Mutating a nanobody against TnpV

The target is the TnpV protein from Bacillota: MSKIDVSYTEIDGVNIPNIQISNNSEDDRPLGKYGRMAMEYLKEQNPQRYMILKMDGTLMATMHWVQEKAVEKIEHITQQMLKSDPMPNTEDIMEKTRHMNSLRSAAEEIVLNELIYKVR

The starting binder is this nanobody, numbered sequentially along its chain: QVQLVESGGGLVQPGGSLRLSCVASGFTFITFDELDMGWFRQAPGKEREGLSLILGLLSSFTSYSDSVKGRFTISRDNAKNTVYLQMNSLKPEDTAVYYCVAGDYISDSDDKYWGQGTQVTVSS

Structure prediction before any mutation:
């Protein structure tokens, strides 16, 4: 097994050794909107939990998981809302889009309150 | 800021096909898979016309104007930050500059980012 190459990354003013043999490169990908909102909320409301996740190397994977679940839930809720509030009978593509945006915005609000702003 | 670059335009005979591509870059607060994407066109002397939209978070939901429904197909490849417009059964009336558009919540008044456009000419 290869020798571990020790380098450092600063996190919140602390130099943390990089452990390259287990690093998940997908954790470097941009965090989506809901993942960022969840991370900011966690950092503000539960900084001890935030720090634990950062120190054990699971913060970004956890935030990406939150992003993926938020998107899944928004899609599901929006599809359910379409059943009760169907697409308007129009040829105007922008009116159709405005309808979908209204439903998506309502679904987003639900998901923010149920998933993002409810940190364990 | 988000930048959009269209390609794939050109000259085509009636009944022909073209595939337009739009590559997005420059993301800051929003990732590509969260962006709503769409295609508009503008013929000389006419107002800009919305053709098709594909939502970022609801990518299974696509919209088409009646003028292109059944002939044009919008799709996206989030791994390539690209949206496509497959244009089949082209008519001389489809001659226009085609614009890619992107935004968090797209509408006529709220479109945030536009490409420079690509010319499509369908010779009669």
């Amino acid at each position: 097994m290869s020798k571990i190459d020790v380098s450092y990354t600063e996190i919140d003013g602390v130099n943390i050794p990089n452990i390259q043999i287990s690093n998940n490169s997908e954790d470097d990908r941009p965090l989506g909107k809901y993942g960022r909102m969840a991370m900011e909320y966690l950092k503000e409301q539960n900084p001890q939990r935030y720090m634990i996740l950062k120190m054990d190397g699971t913060l970004m994977a956890t935030m990406h998981w939150v992003q993926e679940k938020a998107v899944e839930k928004i899609e599901h809720i929006t599809q359910q809302m379409l059943k009760s509030d169907p697409m308007p009978n129009t040829e105007d593509i922008m009116e159709k889009t405005r309808h979908m945006n209204s439903l998506r915005s309502a679904a987003e609000e639900i998901v923010l309150n149920e998933l993002i702003y409810k940190v364990r | 800021q988000v930048q959009l670059v269209e390609s794939g335009g050109g000259l085509v005979q009636p009944g022909g096909s073209l595939r337009l591509s739009c590559v997005a870059s420059g993301f800051t607060f929003i990732t590509f898979d969260e962006l709503d994407m769409g295609w508009f066109r503008q013929a000389p002397g006419k107002e800009r016309e919305g053709l098709s939209l594909i939502l970022g978070l609801l990518s299974s939901f696509t919209s088409y104007s009646d003028s292109v429904k059944g002939r044009f197909t919008i799709s996206r490849d989030n791994a390539k930050n690209t949206v496509y417009l497959q244009m089949n059964s082209l008519k001389p009336e489809d001659t226009a500059v085609y614009y890619c558009v992107a935004g968090d919540y797209i509408s006529d008044s709220d479109d945030k980012y536009w490409g420079q456009g690509t010319q499509v000419t369908v010779s009669s």

Every structure and outcome here is a computed prediction, and none has been confirmed by experiment.

Could I106N, in CDR3, give the binder a tighter hold on the target? No, the predicted hold is looser. Binder Ile106 only grazes target Met94, Thr97 and Asn101. Asparagine settles against Asn101, but binder Tyr105 loses its own contact there, perhaps a poor exchange. The starting design remains the running best.

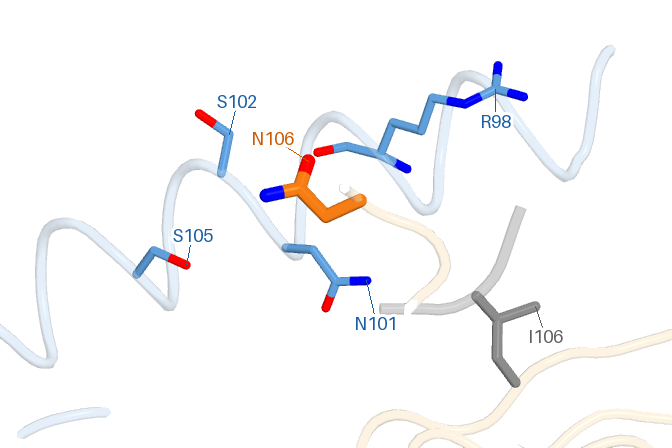
I106N near target Arg98, Asn101 and Ser105, with the old binder overlaid on the new pose, the old side chain gray, the new one orange and target residues blue. Each close-up shows one of several predicted models, with close polar atoms joined by dashes; only those that persist from model to model count as bonds in the text.

How does F61W, in CDR2, look for binding? Promising: predicted binding improves. Binder Phe61 rests on target Met100, whereas tryptophan also reaches Met87, Lys96 and Thr97. Its larger ring probably covers more of the nonpolar surface these side chains offer. This mutant becomes the running best.

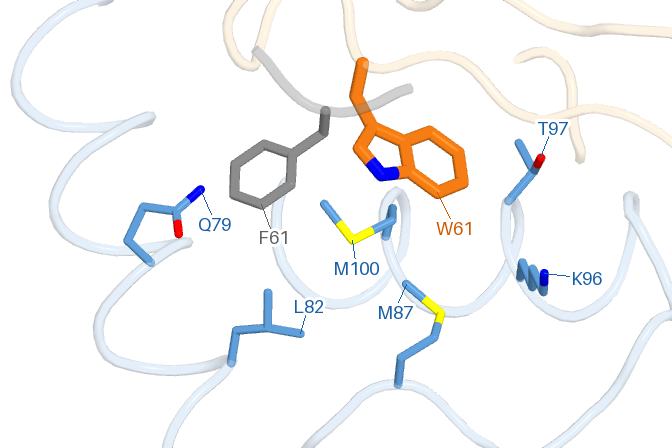
F61W with target Met87, Lys96, Thr97 and Met100.

Does L58I/Y105I/S107M favor binding or disfavor it? The prediction disfavors it. Binder Ile58 keeps much of leucine's packing but loses target Met100 and a backbone hydrogen bond to Glu75. In CDR3, Ile105 gives up tyrosine's packing and its hydrogen bond to target Glu108, while Met107 loses serine's contacts with target Thr97, Arg98 and Asn101. Any of these could contribute.

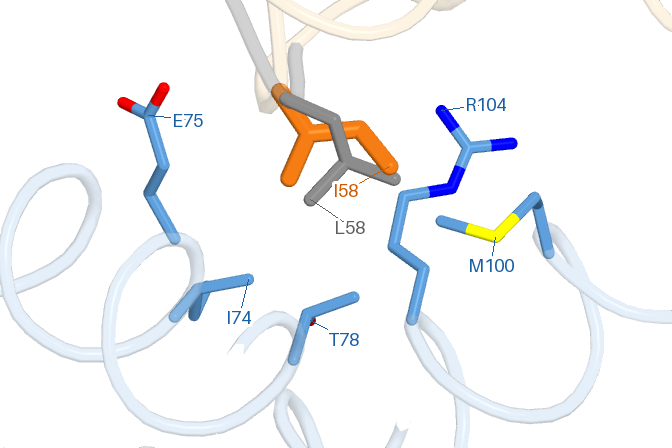
L58I with target Glu75, Thr78, Met100 and Arg104.

Would you expect D36F/L53W/S59L to hold the target more firmly than the running best does? The predicted hold is far weaker, and the binder cannot be placed reliably. Beforehand, binder Asp36 forms a salt bridge with target Arg104 and a hydrogen bond with Asn101, binder Leu53 lies against target Ile93 and Thr97, and binder Ser59 skims target Glu75. Losing the charge pair and adding bulk are plausible causes, but the new contacts are unknown.

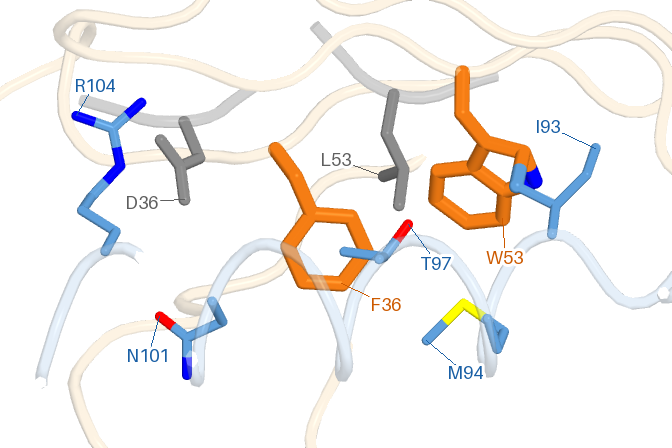
L53W and D36F with target Ile93, Thr97, Asn101 and Arg104.

Is W61Q an upgrade over the running best? No, it is a large predicted downgrade. Glutamine still meets target Met100 but leaves Met87, Lys96 and Thr97, and binder Leu58 slips off target Thr78. A flexible polar side chain seems a poor substitute for a broad ring on this patch.

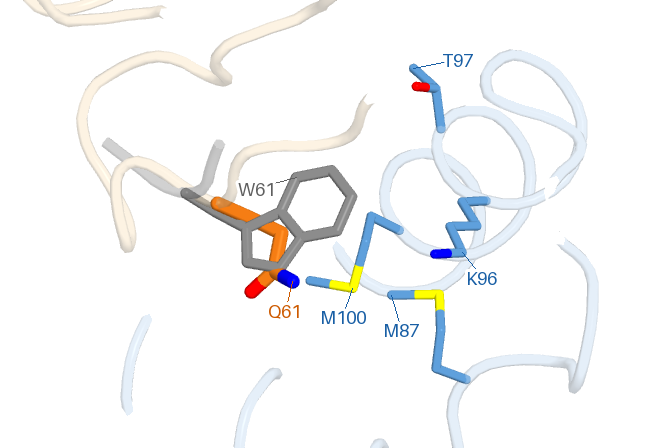
W61Q with target Met87, Lys96, Thr97 and Met100.

Does E34D, in CDR1, hurt binding? Yes, computed binding suffers. Binder Glu34 lies against target Gly32 and Lys33 and hydrogen-bonds to the Lys33 backbone and to Gln67. Aspartate retains only the packing against Lys33. The charge is the same, so its shorter reach is the likely problem.

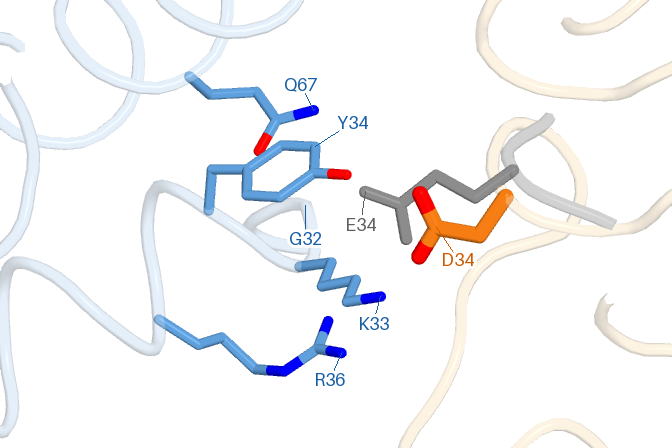
E34D with target Gly32, Lys33 and Gln67.

Could I30E, also in CDR1, tighten the hold? No, the modelled hold loosens. Binder Ile30 merely brushes target Arg36, and glutamate finds no lasting partner despite its complementary charge. The cost may be indirect: binder Glu34 trades target Gly32 and Gln67 for Arg36, and binder Leu57 loses target Val71.

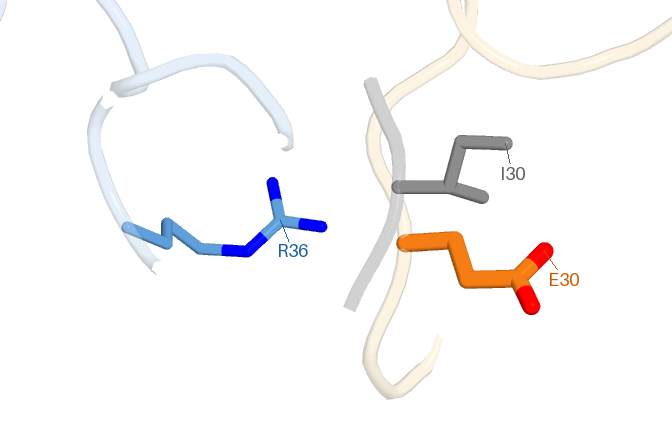
I30E with target Arg36.

How does I30Q/T31F/W61L look? Poor: predicted binding deteriorates. Binder Gln30 stays peripheral, and Phe31 leans on target Arg36, whereas threonine lies on Pro30. Binder Leu61 touches target Thr78 and Met100 but misses Met87, Lys96 and Thr97. That fits a preference for tryptophan, although CDR1 also loses hydrogen bonds and the causes cannot be separated.

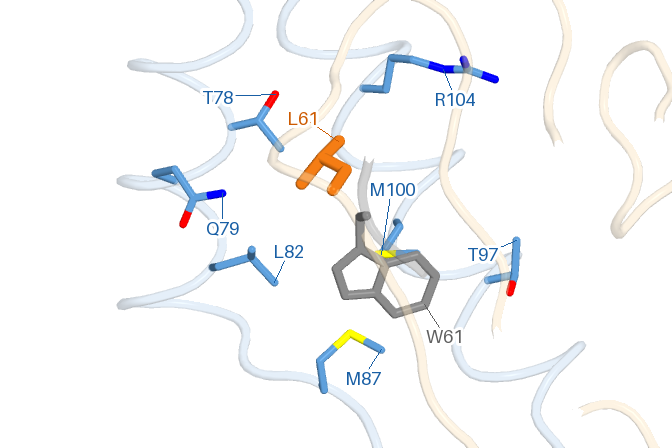
W61L with target Thr78, Met87, Thr97 and Met100.

Does Y105W favor binding or disfavor it? It disfavors it, by prediction. Binder Tyr105 lies along target Asn101, Arg104 and Ser105 and hydrogen-bonds to Glu108. Tryptophan lacks the hydroxyl and only skims target Arg98 and Asn101, suggesting that the bigger ring sits poorly on this polar stretch of helix.

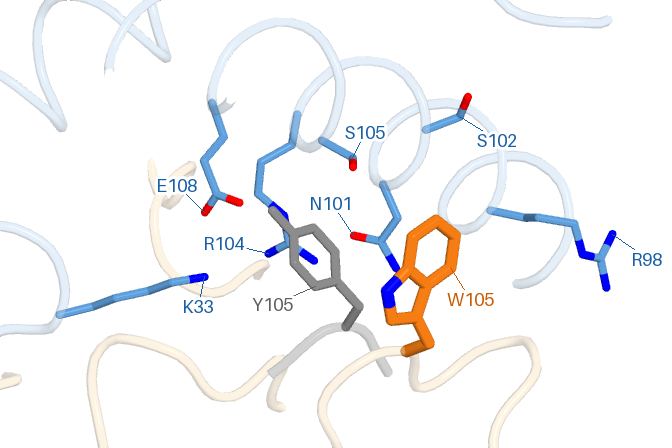
Y105W with target Arg98, Asn101, Arg104, Ser105 and Glu108.

Do you think L57Y, in CDR2, leaves the target more firmly bound? Yes, a firmer hold is predicted. Binder Leu57 touches target Val71 and Arg104. Tyrosine keeps Val71, adds packing against target Lys33 and Tyr34, and hydrogen-bonds to the Lys33 backbone and Gln67. It takes those bonds over from binder Glu34, which now forms a salt bridge with target Arg36. A ring with a polar tip appears to suit this mixed surface. L57Y joins F61W in the running best.

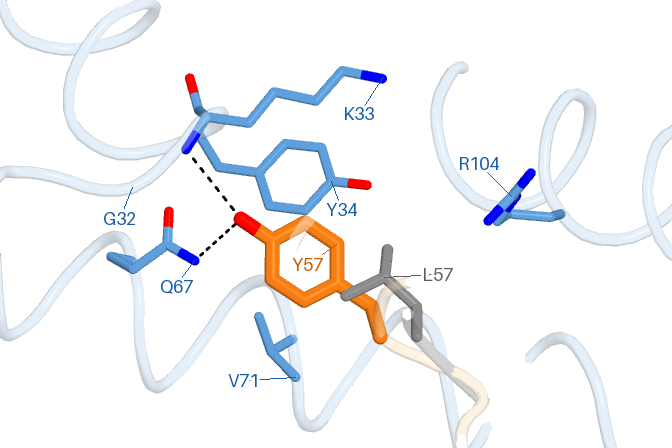
L57Y with target Lys33, Tyr34, Gln67 and Val71.

Is F29G/I30S/Y105D an upgrade? Yes, it is a predicted upgrade. Binder Gly29 loses a backbone hydrogen bond to target Arg36, which Ser30, like isoleucine, hardly reaches. Binder Asp105 gives up target Ser105 and Glu108 but hydrogen-bonds to Asn101, as binder Asp36 now does, and binder Asp104 gains a backbone hydrogen bond to target Arg104. A small acid may suit the surroundings of that arginine, though no single mutation can take the credit. All three are carried forward.

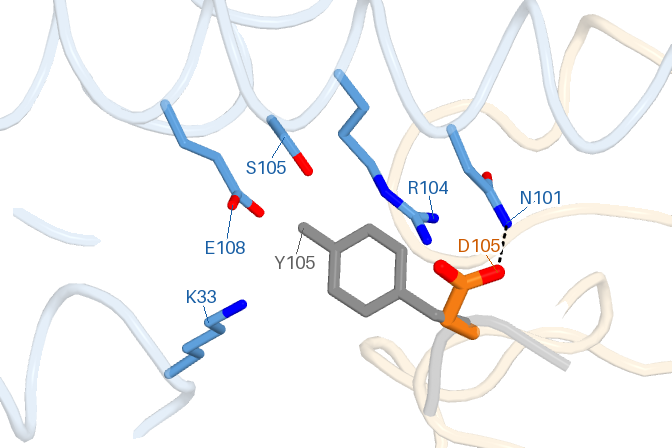
Y105D with target Asn101, Arg104, Ser105 and Glu108.

Does G56A, in CDR2, hurt binding? No, computed binding is essentially unchanged, and the running best keeps glycine. Either residue makes a backbone hydrogen bond to target Arg104. Binder Tyr57 loses its hydrogen bonds while binder Ser59 gains bonds to target Glu75, changes that may offset each other.

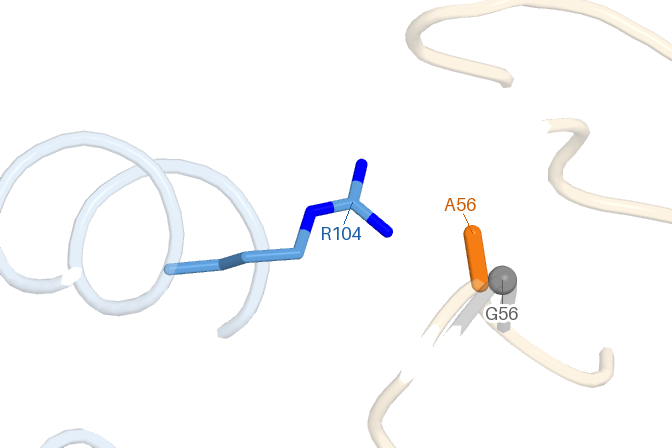
G56A with target Arg104.

Could G29A, in CDR1, give a tighter hold? No, the predicted hold stays similar. Binder Gly29 scarcely meets target Leu31 and Arg36, while alanine restores the backbone hydrogen bond to Arg36. That bond apparently matters little, and glycine stays.

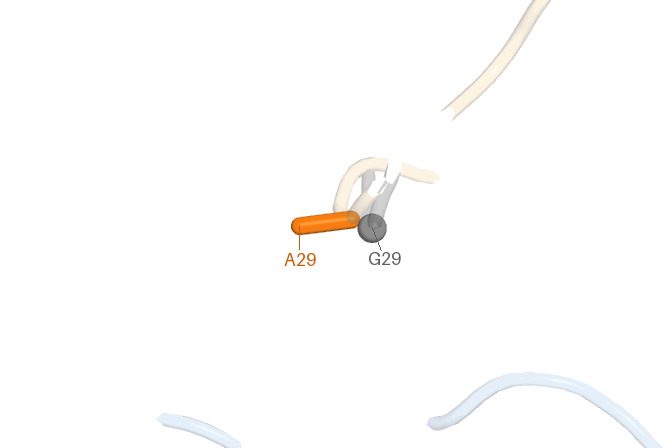
G29A, with no target residue close enough to be drawn.

How does L55Q/D104N/D105R look for binding? Poor: modelled binding weakens. In CDR2, Gln55 exchanges leucine's packing on target Met100 for packing and a hydrogen bond with Arg104, while binder Asn104 loses the backbone bond to that arginine. Binder Arg105 forms a salt bridge with target Glu108 but brings positive charge close to target Lys33 and Arg104. Repulsion and lost contacts may together outweigh the gains.

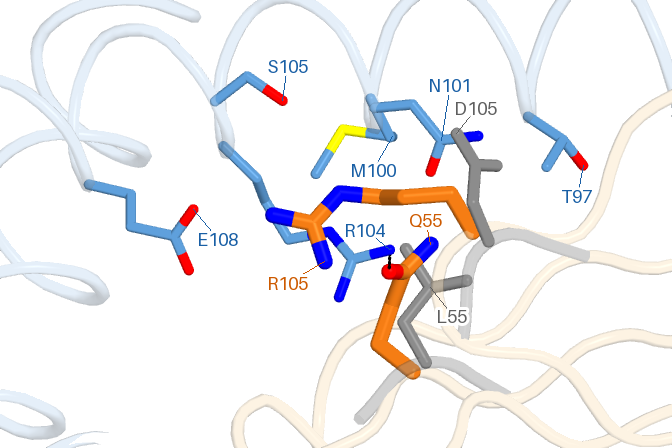
D105R and L55Q with target Met100, Asn101, Arg104 and Glu108.

Does S30H/T31L/Y57D favor binding or disfavor it? The prediction strongly disfavors it. Binder His30 has no stable partner, and Leu31 rests on target Pro30 as threonine does. Binder Asp57 loses tyrosine's hydrogen bonds and only brushes target Lys33, Tyr34 and Val71. Removing the ring is the likeliest cause, though this mutant does not isolate it.

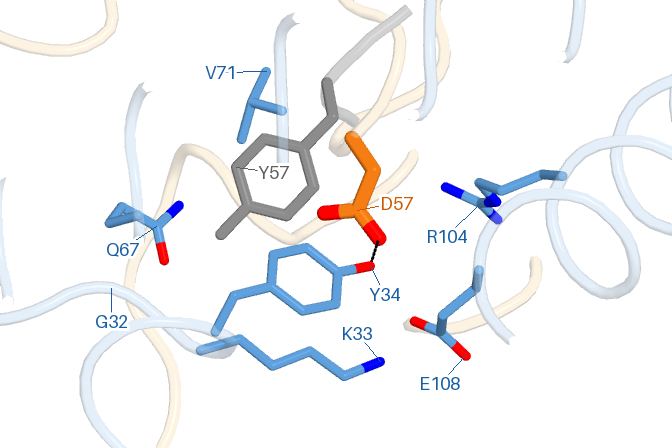
Y57D with target Lys33, Tyr34, Gln67 and Val71.

The best design overall carries F29G/I30S/L57Y/F61W/Y105D. It has a confidently modelled interface and is predicted to bind far better than the starting nanobody.

Its sequence is: QVQLVESGGGLVQPGGSLRLSCVASGFTGSTFDELDMGWFRQAPGKEREGLSLILGYLSSWTSYSDSVKGRFTISRDNAKNTVYLQMNSLKPEDTAVYYCVAGDDISDSDDKYWGQGTQVTVSS

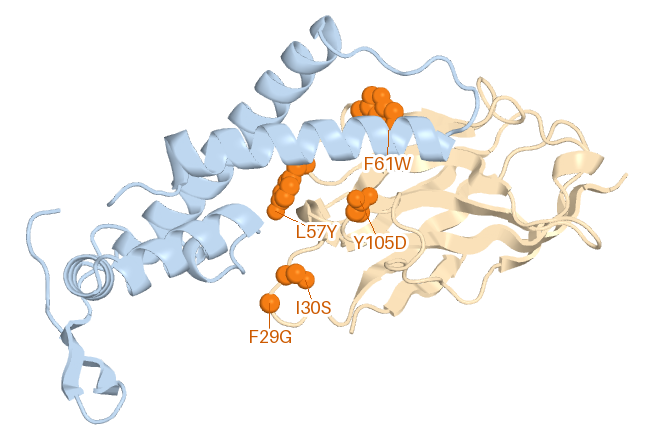
The final complex, with the target pale blue, the binder pale orange and side chains that differ from the start as orange spheres.

What, then, does this target want from a binder? The predictions most clearly favor aromatic residues in CDR2: tryptophan at 61 to span target Met87, Lys96, Thr97 and Met100, and tyrosine at 57 to reach target Lys33, Tyr34, Gln67 and Val71. Binder leucines at 53, 55 and 58 supply the surrounding packing.

Near target Asn101 and Arg104, the favored design has aspartates at binder positions 36, 104 and 105, though the evidence for them comes from combined mutations. Glutamate is preferred to aspartate at binder position 34, at least alongside Leu57, and positions 29 and 56 accept glycine or alanine. The predictions argue against shrinking binder Trp61 and against introducing Glu30, Trp105 or Asn106. Less directly, they discourage an acid at 57, a positive charge at 105 and added bulk at 36 and 53.